An antibody Fv against a ChsH2 C-terminal OB-fold domain-containing protein

The most distinctive residue of this site is a loop lysine that the starting antibody surrounds with acidic and aromatic side chains. It belongs to a ChsH2 C-terminal OB-fold domain-containing protein from Bacillales, and the sequence shown may be just one domain of that protein. All structures and binding effects described here are computed, not measured.

Target: MKVYQCAHCEYASVSSKYRCPSCGTGSLQEQEVSSKGSVYSYTDIHIAPAEFAHLAPYTVVLVQLDEAKVKVTVRMNSEVSIGDAVDLDHVENGAYVYTK

Starting Fv: VH: EVQLQQSGPELVKPGASVKVSCKASGYDSDDYLIYWVKQSHGKSLEWIGYILPEFGMISYNQKFKGKATLTVDKSSSTAFMHLNSLTSEDSAVYYCAREDLGFVFYEIYWGQGTSVTVSS VL: DIVLTQSPASLAVSLGQRATISCKASQSLKYSKFNELNWYQQKPGQPPKLLIYAASKLQSAIPARFSGSGSGTDFTLNIHPVQEEDAATYYCQQDLADPETFGGGTKLEIK

Predicted complex (target, then binder):
């Protein structure tokens, strides 16, 4: 999983930005971190709006990464419990999809 | 820097309801949690729950289920906590706090607090 | 719920000396290579101010006289040298498990 770190200040995020939102002056540099983590919290999404047609029952999961103190929002298509060990499966249309 | 502005003090009677607001300014993030915290006079802090506005994720401390309802208006960047059926035990200072997600270091921002006083 | 027990409940420390505050958790706060314990300072009429996160990491703009140590269930906040503006109540807080919980607080007075 990629992390974007400011060359000028301590800002670092899993979201890519054109420039550092904290200091406004630094560019962000890529680095890799493990995508492995555990389920911190989750909610089930049952809404399937007609304009999206692709919406299926899925779970939004807040994952605490194992090797960086970072919480990330991901999608999972399986049942989860708080504390489950999970990892990145793939990226779909800009969204992280995780699995057990 | 994120700043959180909470609504003003509330003096209410037992059995009433109150809605505390928490408006964020000066931020550029779509992924964040808004926590709500209760502090009774001279006592420690208790997490009430949190909301993730982007996806409508809500978690309540079991102690506050049925007492507190958390909502957000994304268009105004304002989070709300509704407290119902107020008693003297609900008199406290209530804080909102924001944790931005996806950051490698821990960042949390606090509102100034809202005093709620329930008196007969 | 994870119970955090702080000791002492209050202490008075002379200017320039060391203040030591203990926090004991009812279960291990270790997650992977981190300990999910934070330290807050709170002055009357103010919101809590984060000092230390992940047991030992100093928050931005916090003076280096604040330090955190410990792992598992036993944690310590040290303030050395203590200054007059350090008079406050200090709370440990865990963010390992929902619901997140706080210790009972330790009031520091400067004598």
């Amino acid at each position: 999983m990629k992390v974007y770190q400011c060359a000028h200040c301590e800002y670092a995020s899993v979201s890519s930005k054109y420039r550092c939102p904290s200091c406004g002056t630094g560019s962000l540099q890529e680095q890799e971190v493990s995508s492995k983590g555990s389920v911190y919290s989750y909610t089930d999404i049952h809404i399937a709006p007609a304009e999206f047609a692709h919406l299926a029952p899925y779970t939004v999961v807040l994952v605490q990464l194992d090797e960086a103190k970072v919480k990330v929002t991901v999608r999972m298509n399986s049942e989860v419990s708080i504390g489950d060990a999970v990892d990145l499966d793939h990226v779909e249309n800009g969204a992280y999809v995780y699995t057990k | 820097e994120v700043q959180l502005q909470q609504s003003g003090p509330e003096l209410v009677k037992p059995g009433a309801s109150v809605k505390v607001s928490c408006k964020a300014s000066g931020y550029d993030s779509d992924d964040y949690l808004i926590y709500w915290v209760k502090q009774s006079h001279g006592k420690s802090l208790e997490w009430i729950g949190y909301i993730l506005p982007e996806f409508g994720m809500i978690s309540y401390n079991q102690k506050f289920k049925g007492k507190a309802t958390l909502t957000v208006d994304k268009s105004s960047s304002t989070a709300f906590m509704h407290l119902n059926s107020l008693t003297s035990e609900d008199s406290a200072v209530y804080y909102c706090a924001r944790e931005d997600l996806g950051f490698v270091f821990y960042e949390i921002y606090w509102g100034q607090g809202t005093s709620v006083t329930v008196s007969s | 719920d994870i119970v955090l027990t702080q000791s002492p409940a209050s202490l008075a420390v002379s200017l320039g000396q060391r203040a030591t505050i203990s926090c004991k958790a009812s279960q291990s706060l270790k997650y992977s290579k981190f300990n999910e314990l934070n330290w807050y300072q709170q002055k009357p009429g103010q919101p809590p101010k984060l000092l230390i996160y992940a047991a030992s990491k100093l928050q931005s703009a916090i003076p280096a006289r604040f330090s955190g140590s410990g792992s598992g269930t036993d944690f310590t906040l040290n303030i050395h040298p203590v200054q007059e503006e350090d008079a406050a109540t200090y709370y440990c807080q865990q963010d390992l498990a929902d619901p997140e919980t706080f210790g009972g607080g330790t009031k520091l007075e400067i004598k």

Numbering is sequential along each chain, rather than by an antibody scheme. H: marks the heavy chain and L: the light chain, and target residues have no prefix. Each mutant is made from and compared with the parent, the best design so far.

The lysine is K69, which forms salt bridges with L:E36 and L:D95. Nearby, CDR-L1 lies along D66 to A68. CDR-H3 hydrogen-bonds to the backbone of A12, V14 and K71, and H:E99 pairs with the charge of K71. CDR-H2 covers the strands carrying Y40 to T43 and V60 to L62.

1. H:M57→V is predicted to destabilize the complex severely. The CDR-H2 methionine lies across S41, Y42, T43, V60, V61 and L62, and with valine the Fv has no reliable placement. A short, β-branched side chain probably cannot span both strands as a long, flexible one does. The starting design remains the parent.

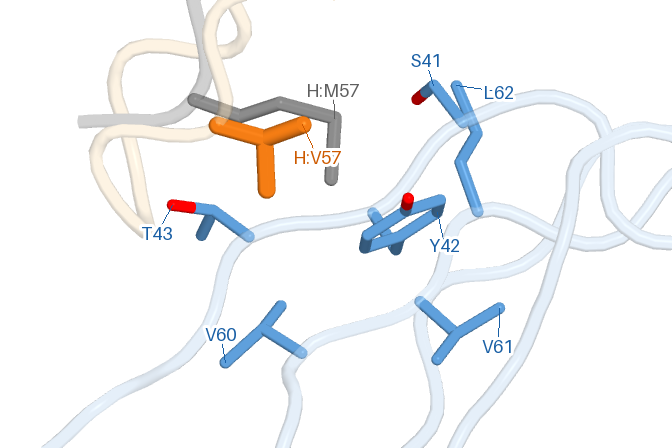
H:M57→V beside S41 to T43 and V60 to L62, with the old side chain gray, the new one orange and target residues blue. Dashes in these pictures mark polar contacts in a single prediction; some don't hold up in repeat predictions, and the text doesn't count them.

2. H:F105→S + L:S32→D + L:D95→K is computed to be strongly unfavorable and is dropped. In the parent, H:F105 rests on E10 and Y11, L:S32 hydrogen-bonds to the D66 backbone, and L:D95 pairs with K69. The mutant's binding mode is uncertain, but charge repulsion is a plausible cause, since it puts an acid beside D66 and a lysine beside K69. The individual effects cannot be separated.

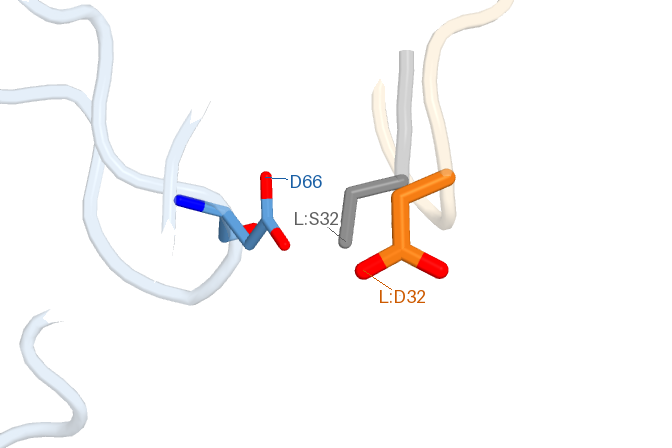
L:S32→D near D66, with the mutant laid onto the parent's pose.

3. With H:M57→L + H:V104→N + L:A54→Y, the modelled interaction gets weaker, and the parent stays. No trustworthy pose emerges. Leucine branches where methionine lay across the strands, asparagine puts a polar group where valine touched A12, and tyrosine adds bulk to CDR-L2 against K69. Any of these could contribute.

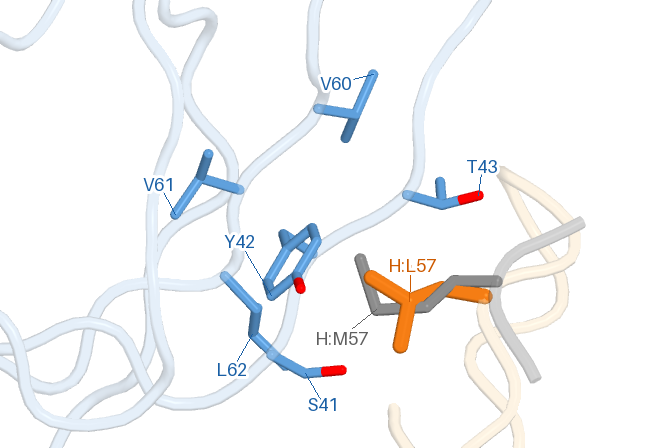
H:M57→L with S41 to T43 and V60 to L62.

4. H:F55→A + H:L101→K + L:E100→Q is predicted to destabilize the complex and is set aside. Originally H:F55 covers V60 and T73, H:L101 lies against L62 and K71, and L:E100 hydrogen-bonds to Y40. The new contacts cannot be read with confidence. I suspect the lysine, which brings positive charge to a greasy spot beside K71, though this mutant does not isolate it.

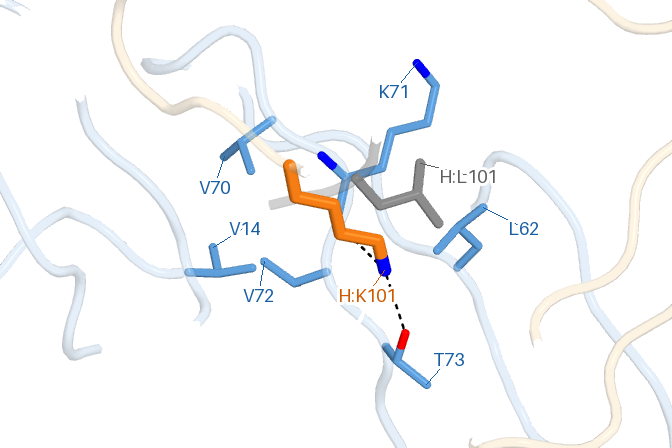
H:L101→K among V14, L62 and V70 to T73.

5. For H:F55→L + H:L101→F + H:V104→D, the modelled interaction gets much weaker, so nothing is kept. The model cannot settle on an orientation. Aspartate may be costly to bury near A12 and the nonpolar V3 and V70, while phenylalanine could crowd L62 and K71. Leucine also removes the ring that covered V60 and T73.

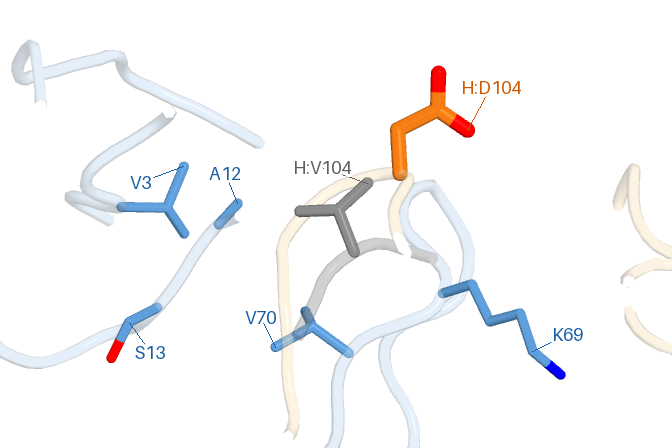
H:V104→D near V3, A12, S13, K69 and V70.

6. H:D31→H + H:G102→D + H:F103→G is computed to be unfavorable and is discarded, its pose unresolved. H:D31 only grazes T73 in the parent, but H:G102 uses its backbone to hydrogen-bond with S13, V14 and K71. So close an approach may leave no room for a side chain. Glycine at H:103 also gives up the packing on Y11 and S13 and could loosen the loop.

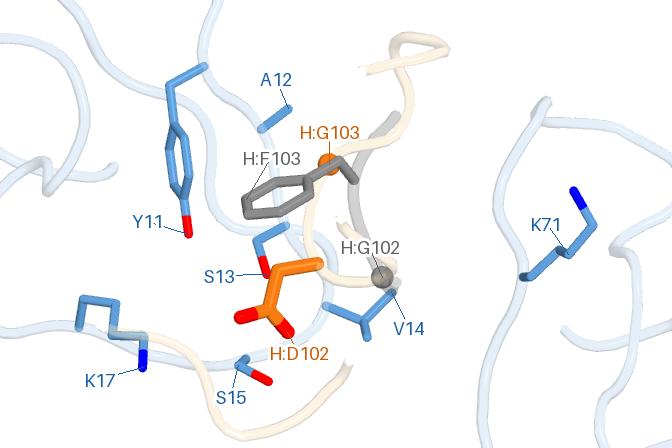
H:G102→D + H:F103→G laid onto the parent's pose, beside Y11 to S15, K17 and K71.

7. A large destabilization is predicted for H:F103→G + H:Y106→R + L:E36→F, and the parent is unchanged. Without a dependable structure, the explanation rests on the old contacts. The ring against Y11 and S13 disappears, K69 loses its salt-bridge partner L:E36, and an arginine replaces a tyrosine that brushed K69. Making the lysine's surroundings more positive is likely part of the cost.

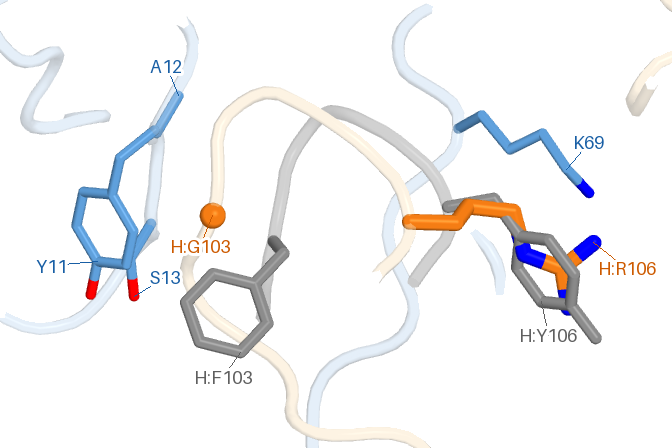
H:F103→G + H:Y106→R near Y11 to S13 and K69, overlaid on the parent's pose.

8. H:F105→H + L:F34→Y + L:Y53→W leaves the modelled interaction essentially unchanged and is not adopted. Each ring takes over its predecessor's contacts: histidine on E10 and Y11, tyrosine on E67 and A68, and tryptophan on K69. The tyrosine adds a hydrogen bond to the E67 backbone, with no net benefit to the set.

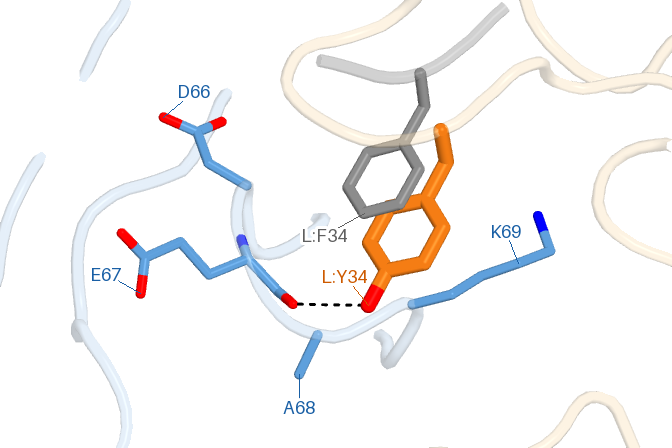
L:F34→Y along the loop from D66 to K69.

9. H:F105→E is computed to be about neutral, so the parent stands. Packing on E10 and Y11 gives way to a carboxylate close to the like-charged E10. The contacts would suggest a penalty, and its absence hints that this position is exposed enough to tolerate charge and does not need a ring.

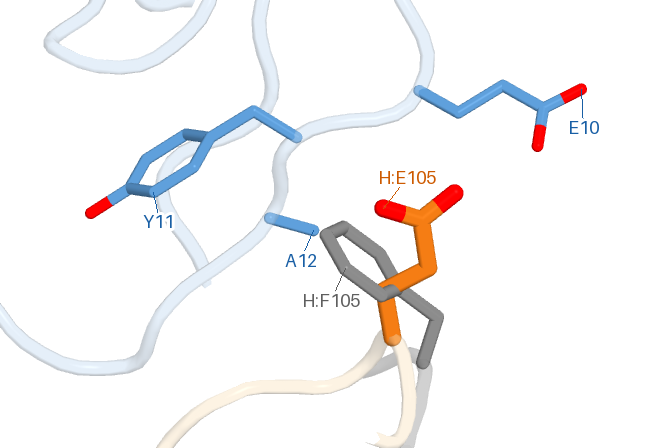
H:F105→E next to E10, Y11 and A12.

10. H:F103→L is predicted to stabilize the complex, and this mutant becomes the parent. Phenylalanine touched Y11 and S13, whereas leucine here touches only Y11. No added contact accounts for the gain. Perhaps a smaller hydrophobic side chain lets this part of CDR-H3 settle more comfortably.

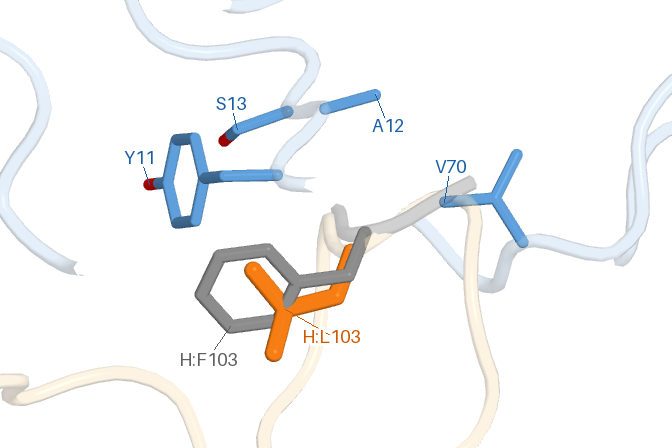
H:F103→L with Y11, A12, S13 and V70.

11. The combination H:D31→N + H:V104→A + H:F105→Y is computed to be unfavorable and is not kept. Asparagine preserves the hydrogen bond that H:D31 makes to T73 in the current parent. Alanine retains valine's contacts with V3 and A12, including the backbone bond, and tyrosine adds A12 to the contact with Y11. Elsewhere, H:M57 loses touch with V61. These small shifts explain little, though alanine presumably fills the space by V3 less well.

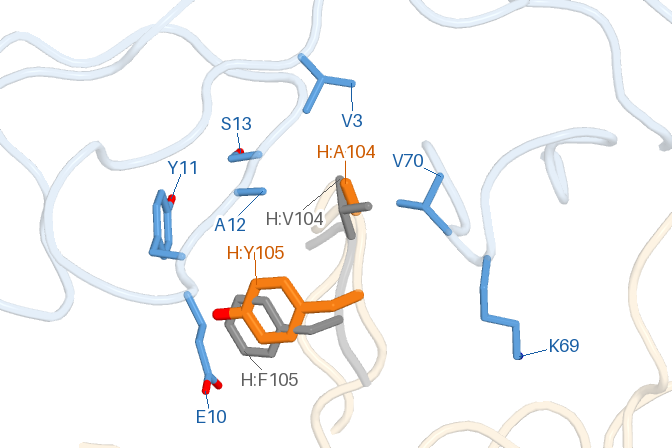
H:V104→A + H:F105→Y near V3, E10 to S13, K69 and V70.

12. With H:L103→Y the modelled interaction gets weaker, so leucine stays. Tyrosine keeps Y11 and reaches S13, but H:F105 shifts from Y11 to E10, H:M57 loses V61, and L:F34 loses K69. Leucine thus outperforms both aromatics tried here, which suggests that a ring at H:103 disturbs the surrounding fit.

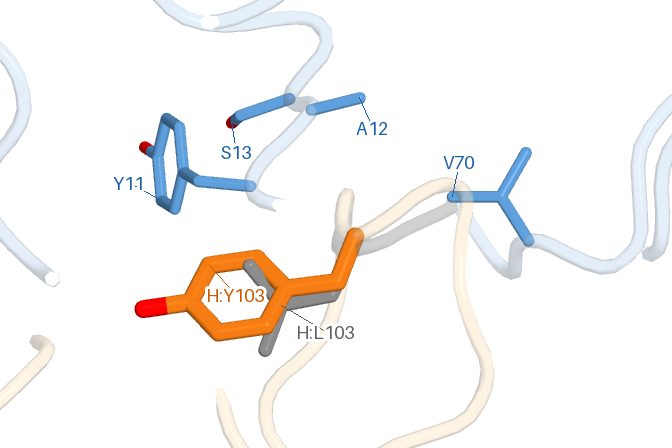
H:L103→Y with Y11, A12, S13 and V70.

13. H:V104→Y + H:F105→Q + L:A97→E is predicted to stabilize the complex greatly, and all three replacements pass into the new parent. Tyrosine keeps the backbone bond to A12 and the packing on V3 and A12, then extends to A68 and V70. Glutamine stays on Y11 and adds a hydrogen bond to the A12 backbone, while L:E97, like the alanine before it, makes no lasting contact. L:Y31 gains L65, although H:M57 loses V61 and L:F34 loses E67. Filling the hydrophobic space at H:104 is an attractive explanation, consistent with the weaker mutants carrying alanine, asparagine or aspartate there, but it is never tested alone.

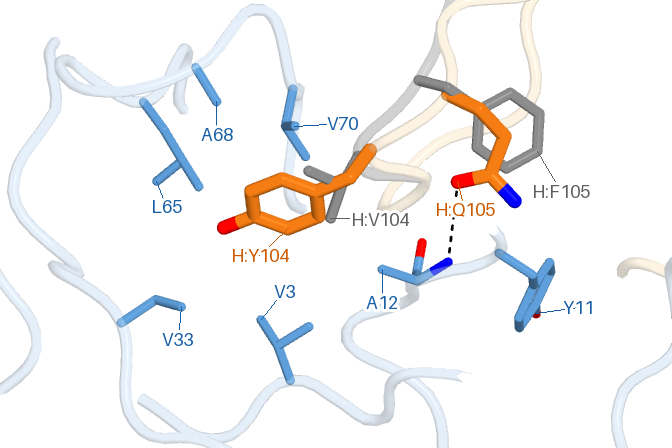
H:V104→Y + H:F105→Q among V3, Y11, A12, V33, L65, A68 and V70.

14. H:Y106→F makes no appreciable difference to the predicted stability and is not carried forward. Both rings lie against K69, so the hydroxyl appears dispensable.

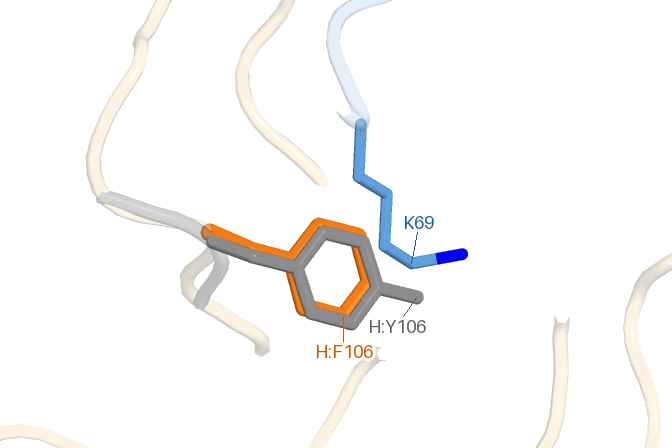
H:Y106→F beside K69.

15. H:F55→A + H:I58→T + L:E100→Q is computed to be favorable and becomes the parent. Alanine keeps V60 but gives up T73, and neither residue at H:58 holds a steady target contact. Glutamine preserves the hydrogen bond to Y40, and L:D98 now both packs against and hydrogen-bonds to that tyrosine. Removing a neighboring negative charge may help L:D98 move in, although the credit cannot be assigned. Two of these replacements also appear in mutant 4, which strengthens the suspicion of H:L101→K, allowing for the different parent.

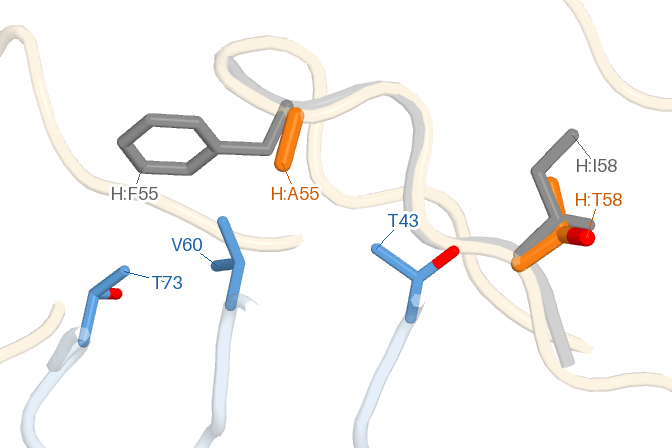
H:F55→A + H:I58→T near T43, V60 and T73.

16. For H:D28→T, the modelled interaction stays about the same, and the parent is retained. Neither side chain engages the target consistently. A hydrogen bond appears elsewhere, from the L:D95 backbone to Y40, without a net gain.

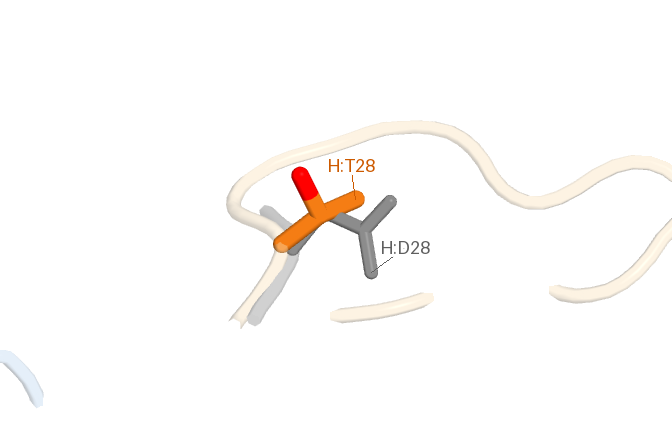
H:D28→T, with no target residue close enough to be drawn.

The best design is mutant 15, which carries H:F55→A + H:I58→T + H:F103→L + H:V104→Y + H:F105→Q + L:A97→E + L:E100→Q. Its interface is modelled with confidence, and the complex is predicted to be far more stable than the starting one.

Final Fv: VH: EVQLQQSGPELVKPGASVKVSCKASGYDSDDYLIYWVKQSHGKSLEWIGYILPEAGMTSYNQKFKGKATLTVDKSSSTAFMHLNSLTSEDSAVYYCAREDLGLYQYEIYWGQGTSVTVSS VL: DIVLTQSPASLAVSLGQRATISCKASQSLKYSKFNELNWYQQKPGQPPKLLIYAASKLQSAIPARFSGSGSGTDFTLNIHPVQEEDAATYYCQQDLEDPQTFGGGTKLEIK

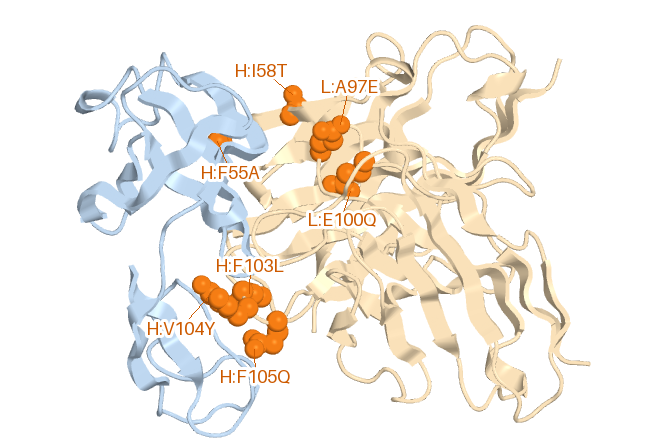
The final complex, with the target pale blue, the Fv pale orange and side chains that differ from the start as orange spheres.

What the predictions favor against this target is a long, flexible hydrophobic residue across the two strands, as with H:M57, and a CDR-H3 that bonds to the target's backbone through H:G102 and H:104. The best design keeps leucine at H:101, has a medium aliphatic residue at H:103, and reaches V3, A12, A68 and V70 with a large aromatic at H:104. H:105 is permissive, and glutamine there offers a hydrogen bond. Around them, acids at L:36 and L:95 hold K69, H:E99 holds K71, and L:Y31 and L:S32 bond around D66. Polar residues at L:98 and L:100 meet Y40, while H:55 can be small.

The clearest things to avoid, each tested alone, are valine at H:57 and an aromatic in place of leucine at H:103. Combined replacements also argue, less firmly, against positive charge near K69 or K71, an acid facing D66, a side chain at H:102, glycine at H:103, and a small or polar residue at H:104.